Substitutions in a minibinder against Entamoeba SPT4

The target is the putative transcription initiation protein SPT4 from Entamoeba. Its binding site consists of a β-strand with backbone groups available for pairing, flanked by loops that present several nonpolar side chains. All structures and binding outcomes described here are computed, and none has been measured.

Target sequence: MSIDDPLVNDDLIEQRRYRESMDPVIPSNFNTLRCCKICGLIKSQEQFQRDGCDNCKRYFDNWEDYVSSNFTGMLSLLRPDRSFIGKVLGMKDTYVCGLYAASCEDSVSPEIESTATVNDIQVFCLRK

Starting binder sequence: DEISIFELLFKIQKKAYKELKPDESDGTRPVKVERIKVNGKNYKIEVYKDKETVTALLIEEPSQ

The predicted pose of the binder on its target:
Amino acid sequence: MSIDDPLVNDDLIEQRRYRESMDPVIPSNFNTLRCCKICGLIKSQEQFQRDGCDNCKRYFDNWEDYVSSNFTGMLSLLRPDRSFIGKVLGMKDTYVCGLYAASCEDSVSPEIESTATVNDIQVFCLRK
Amino acid sequence: DEISIFELLFKIQKKAYKELKPDESDGTRPVKVERIKVNGKNYKIEVYKDKETVTALLIEEPSQ
């Protein structure tokens, strides 16, 4: 396939775009922090209620089933799939730039586990 | 104040990312460790740098 600009390497263009366009998902309310039990993303409860999880909403419709207030630690990941912890957790290259929980004490339903398995998703809260 | 700590964290991370060299691959130890107290909560910040990215770990340390 032809490149967009014959004078510039596609790798260099992609790196520049990542650096210039990295917009983190930032919690809007510090008092109501929640994490997604599936991917670990942290945002406010209001943000989860409004938008679901930015990473998991394509697979899971009901945010109440996978959101938890019972987490510790915060990891700020610019490239989740490229970080050491993201590689260990099997984070996908589609995961958003943002804050992620280090651990979560809650679990998910068997239905969520089944859906995650068939979609090759490593469920964050099950890997403590 | 809590919102500004998240933005500050991200600014530090983006600055370190701009300084990342492509062949640098030591991500096993933090390149920076800080402790901050905000609204009575103690936080530890560890910044890691590897060949592909910069990660900041923000840990709330229990006070009791």

The 64-residue starting binder lays its third strand along target M74 to L77, with backbone hydrogen bonds from binder A56 to target S76 and from binder L58 to target M74. Its first helix also faces the site, presenting side chains that include F6, L9, F10 and Q13. Each variant is made from, and compared with, the best design so far, called the baseline.

1. The variant carrying E7R and K41R ranks better than the starting design and becomes the baseline. In the first helix, binder R7 only grazes target I26, as the glutamate does. In the second strand, R41 just reaches target F30, where lysine has no lasting contact, while binder Y17 loses its contact with target L78. Arginine's flat guanidinium group may suit the F30 ring, but these small changes do not clearly explain the gain.

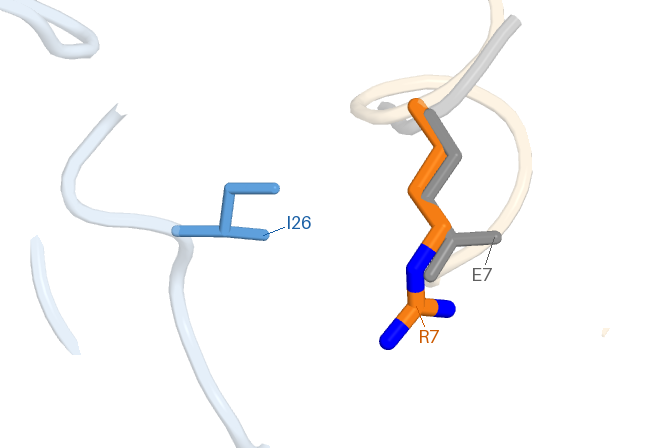
E7R is shown beside target I26, with the old side chain in gray, the new one in orange and the target residue in blue. Dashes in these pictures mark polar contacts in a single prediction; the discussion ignores those that don't recur across predictions.

2. With I3Y and A56T, the binder ranks worse, and neither substitution is kept. In the baseline, binder I3 rests against target S28, N29 and F30, and A56 pairs with the backbone of target S76. The variant cannot be placed reliably on the target, so its contacts are unknown. Both new side chains are larger, and either might crowd the interface.

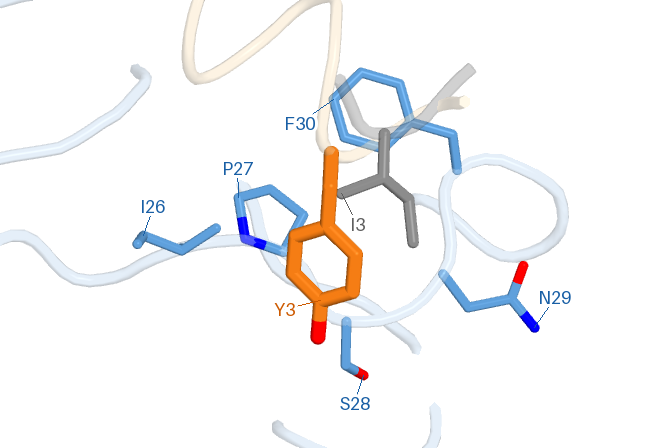
Binder substitution I3Y is shown with target residues I26 through F30.

3. Combining T28S with T53K gives a variant that ranks far worse and is set aside. Binder T28 lies in a loop with no persistent target contact, whereas T53, in the third strand, meets target R82 and S83. No dependable bound structure emerges. A lysine near R82 could cause charge repulsion, although an effect of the loop substitution cannot be excluded.

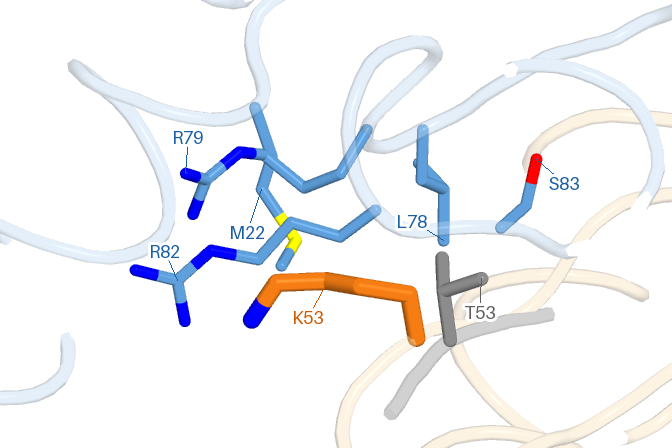
Binder substitution T53K is shown with target M22, L78, R79, R82 and S83.

4. E2R together with L58G ranks far worse, leaving the baseline unchanged. Before substitution, binder E2 lies against target F30, and L58 holds target M74 through both side-chain packing and a backbone hydrogen bond. The variant's position on the target is uncertain. Glycine removes a nonpolar side chain and tends to destabilize strands, a plausible cause, but the charge reversal in the helix may also contribute.

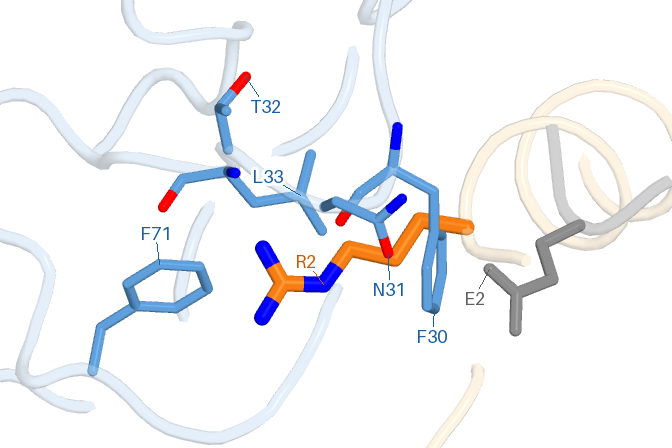
E2R is shown with target F30, N31, T32, L33 and F71, with the variant laid onto the earlier design's pose.

5. The single substitution Y43F ranks better and is carried forward. In the binder's second strand, tyrosine only brushes target F30, whereas phenylalanine packs against it, and neighboring binder R41 now does so too. Removing the hydroxyl probably lets the ring settle more closely against this nonpolar part of the target.

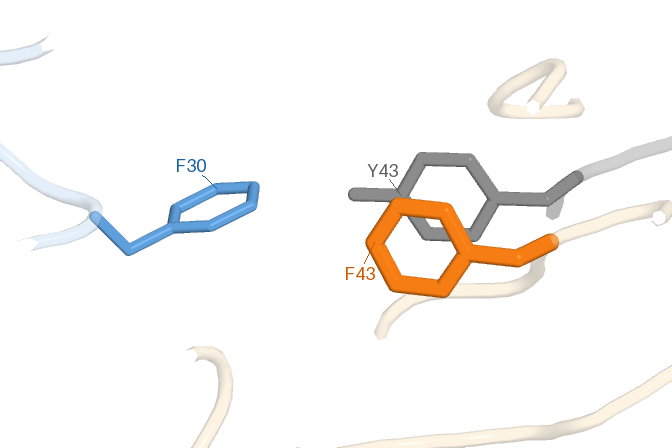
Binder substitution Y43F is shown beside target F30.

6. A variant with F10L and V54A ranks far worse and is dropped. In the baseline, binder F10 reaches from the helix to target P24, L78 and C97, while V54 in the third strand lightly touches target S76 and L78. The new complex is too uncertain to assign contacts. Both substitutions shrink nonpolar side chains and may leave unfilled space, but their effects cannot be separated.

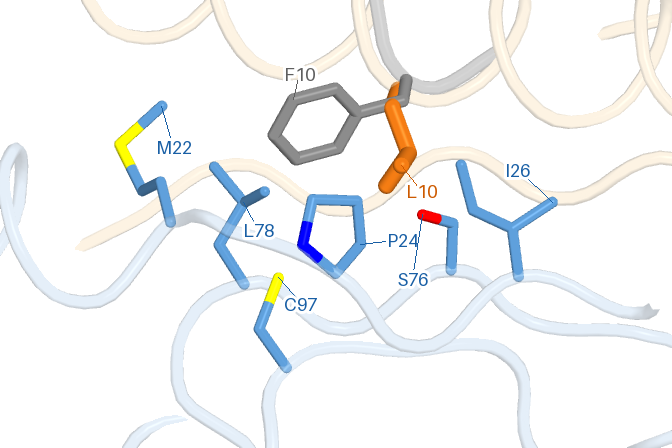
F10L is shown with target P24, I26, L78, C97 and nearby residues, with the variant superimposed on the earlier design's pose.

7. K14R ranks about the same as the baseline and is not adopted. Binder K14, in the first helix, makes marginal contact with target M22, and arginine forms a hydrogen bond to that residue's backbone. The new bond may do little more than replace hydrogen bonds to water.

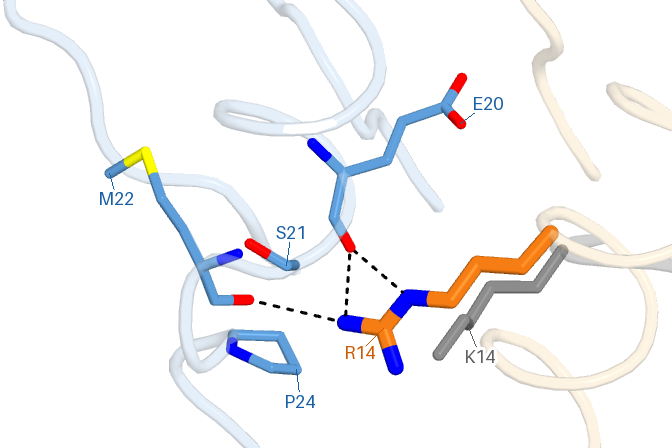
Binder substitution K14R is shown with target E20, S21, M22 and P24.

8. When T53F and A56N enter the third strand together, the variant ranks worse, so the baseline stands. Binder F53 contacts target R82 and S83, as threonine does. N56 keeps the backbone pairing with target S76 and adds hydrogen bonding to it. Binder F10 and T55 also gain contacts with target L99 and L75, respectively. These additions do not explain the decline, which might reflect the loss of strand-favoring threonine or the cost of burying asparagine.

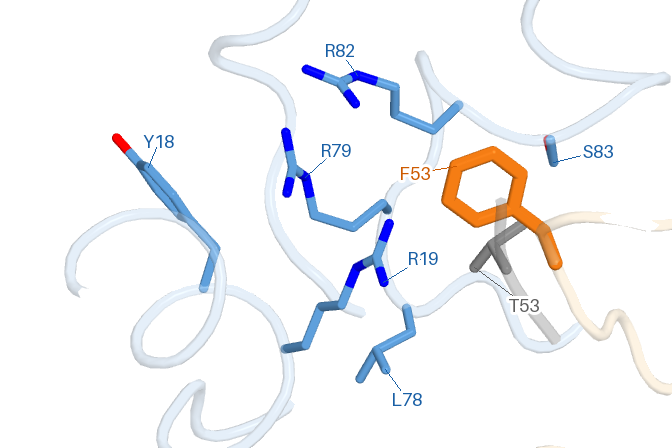
Binder substitution T53F is shown with target Y18, R19, L78, R79, R82 and S83.

9. The pair Y17L and K51G ranks far better, and both enter the baseline. In the helix, binder Y17 only skims target Y18, whereas L17 sits against the nonpolar target L78. In the loop before the third strand, K51 has no stable contact and G51 just touches target F84. Elsewhere, binder D26 now meets target F84, and binder D50 contacts target S83 and hydrogen-bonds to the F84 backbone. The salt bridge from binder E52 to target K87 is lost, as is the contact from binder T53 to target R82. Glycine may allow a turn that brings D50 to the target, though this variant cannot apportion the gain.

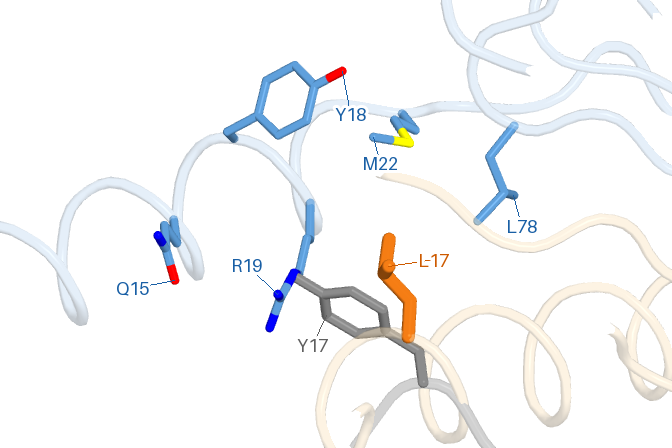
Binder substitution Y17L is shown with target Q15, Y18, R19, M22 and L78.

10. G51K with L57F ranks worse and is not retained. Binder F57 lies against target L75, as leucine does. The restored K51 stays clear of the target, and the salt bridge from binder E52 to target K87 returns. Binder D26, D50 and I5 lose their packing against target F84, S83 and F30, respectively. This partial reversal of variant 9 suggests a role for position 51, without ruling out L57F.

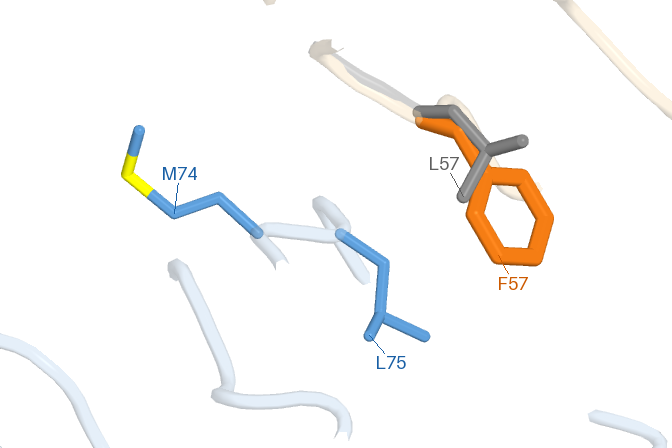
Binder substitution L57F is shown beside target M74 and L75.

11. Introducing I3A and R41K leaves the ranking about the same, and the baseline is kept. Binder I3 packs against target S28 and N29, and R41 against target F30, while their replacements make only glancing contacts. Meanwhile, binder R7 settles against target I26, and D50 gains hydrogen bonds to target S83 and the I85 backbone. Either these changes offset one another or the diminished contacts matter little.

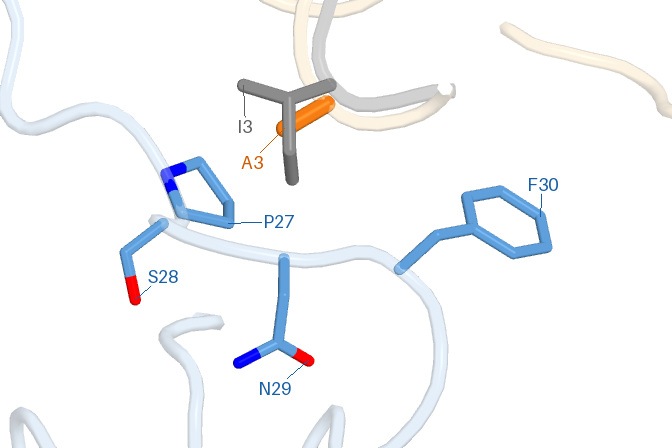
Binder substitution I3A is shown with target P27, S28, N29 and F30.

12. On its own, Q13A ranks far worse, so glutamine stays. Binder Q13 extends from the helix to hydrogen-bond with both the backbone and side chain of target S76, and it lies against S76 and L78. Alanine keeps only the L78 contact. Binder D26 also leaves target F84, while R7 gains target I26. The likely cost is the loss of a polar partner for S76 in largely nonpolar surroundings.

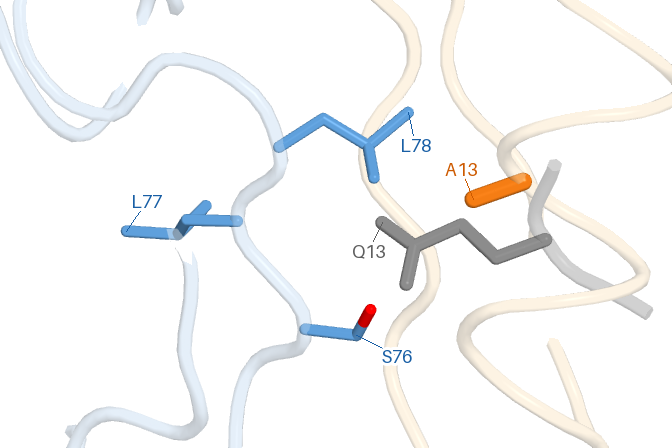
Binder substitution Q13A is shown with target S76, L77 and L78.

13. The helix variant bearing F6M and L9Y ranks far worse and is discarded. In the baseline, binder F6 nestles among target P27, F30, L33 and L99, and L9 rests on target S76. No reliable binding arrangement is predicted for the variant. Flexible methionine may fill the nonpolar cluster less well than a ring, tyrosine may be too large beside the target strand, or both.

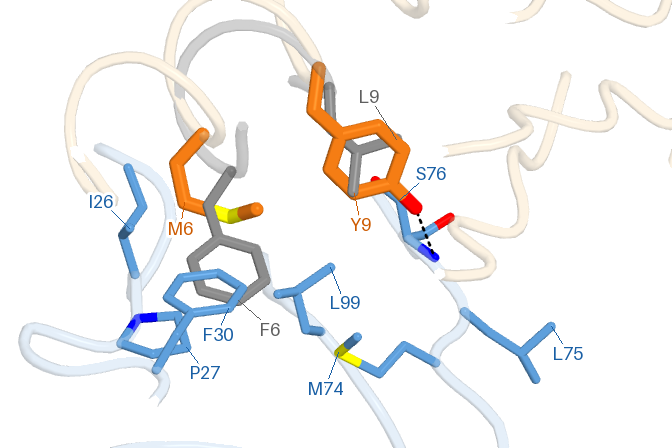
Binder substitutions F6M and L9Y are shown with target I26, P27, F30, M74, L75, S76 and L99.

14. With G51N alone, the variant ranks worse, and glycine remains. Asparagine gives up glycine's faint contact with target F84. Binder D26 also loses F84, and D50 loses both its contact with target S83 and its hydrogen bond to the F84 backbone. Binder E52 and T53 regain target K87 and R82, respectively. Since asparagine and lysine produce similar patterns, glycine's backbone freedom probably underlies the preferred loop arrangement.

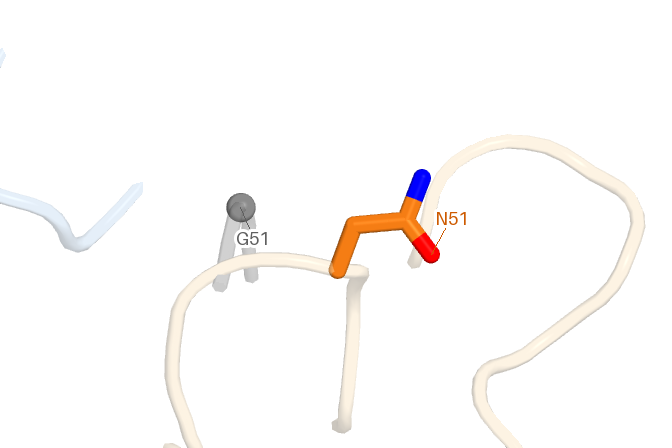
G51N is shown with the old binder laid onto the new pose, and no target residue lies close enough to be drawn.

15. L58Y ranks far worse and is not carried forward. Binder Y58 still lies against target M74, but leucine's backbone hydrogen bond to that residue disappears, as does the contact from binder D26 to target F84. New contacts from binder F10 to target L78 and from D50 to target S83 and I85 do not compensate. The larger ring may pry apart this end of the strand pairing.

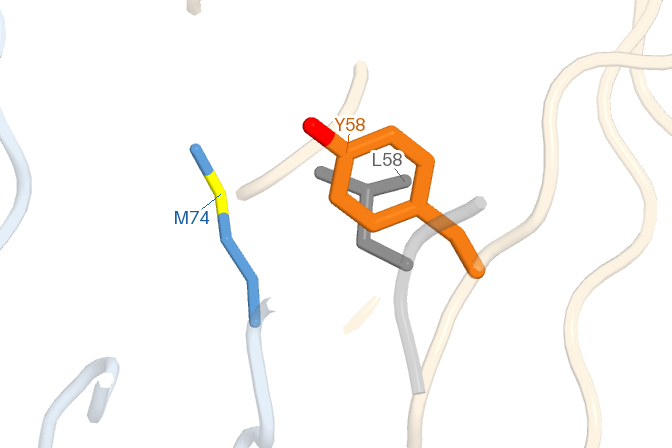
Binder substitution L58Y is shown beside target M74.

16. Tested singly, I3A ranks about level with the baseline, which keeps isoleucine. Binder A3 retains the contact with target S28 but not N29, and R7 again settles against target I26. A bulky side chain at position 3 thus appears dispensable. Comparison with variant 11 suggests that arginine and lysine are also roughly interchangeable at position 41 in this background.

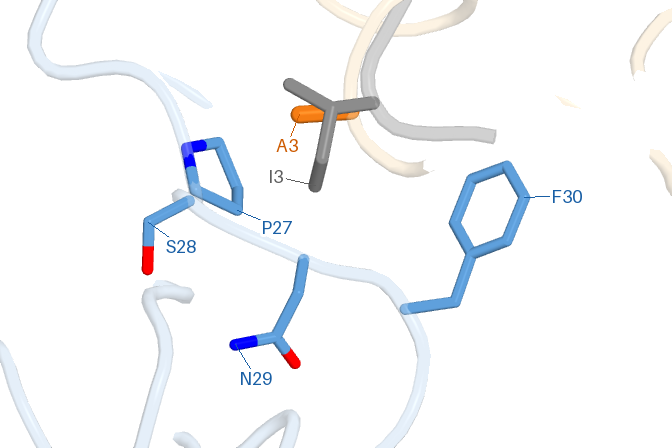
Binder substitution I3A is shown against target residues P27 through F30.

The best design overall is variant 9, which carries E7R, Y17L, K41R, Y43F and K51G. It ranks far better than the starting design, and its interface is predicted with confidence.

Final binder sequence: DEISIFRLLFKIQKKALKELKPDESDGTRPVKVERIKVNGRNFKIEVYKDGETVTALLIEEPSQ

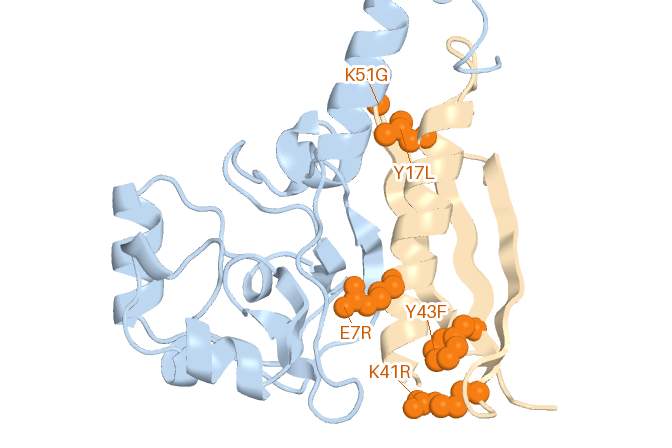
The whole final complex is shown with the target in pale blue, the binder in pale orange and the side chains that differ from the start as orange spheres.

The predictions favor a binder that pairs a strand with target M74 to L77 and covers the adjacent nonpolar surface with a helix. Single substitutions give the clearest preferences: glutamine at binder position 13 to hydrogen-bond with target S76, leucine at 58 beside target M74, phenylalanine at 43 against target F30, and glycine at 51, which appears to bring binder D26 and D50 to the region of target S83 and F84. Paired substitutions, less conclusively, favor phenylalanine at 6 and 10, leucine at 9 and 17, threonine at 53 and alanine at 56. The predictions argue against removing the amide at 13, placing tyrosine at 58 or replacing glycine at 51, and probably against shrinking the helix's aromatic residues or putting a positive charge near target R82. Additional hydrogen bonds or salt bridges do not in themselves ensure better predicted binding.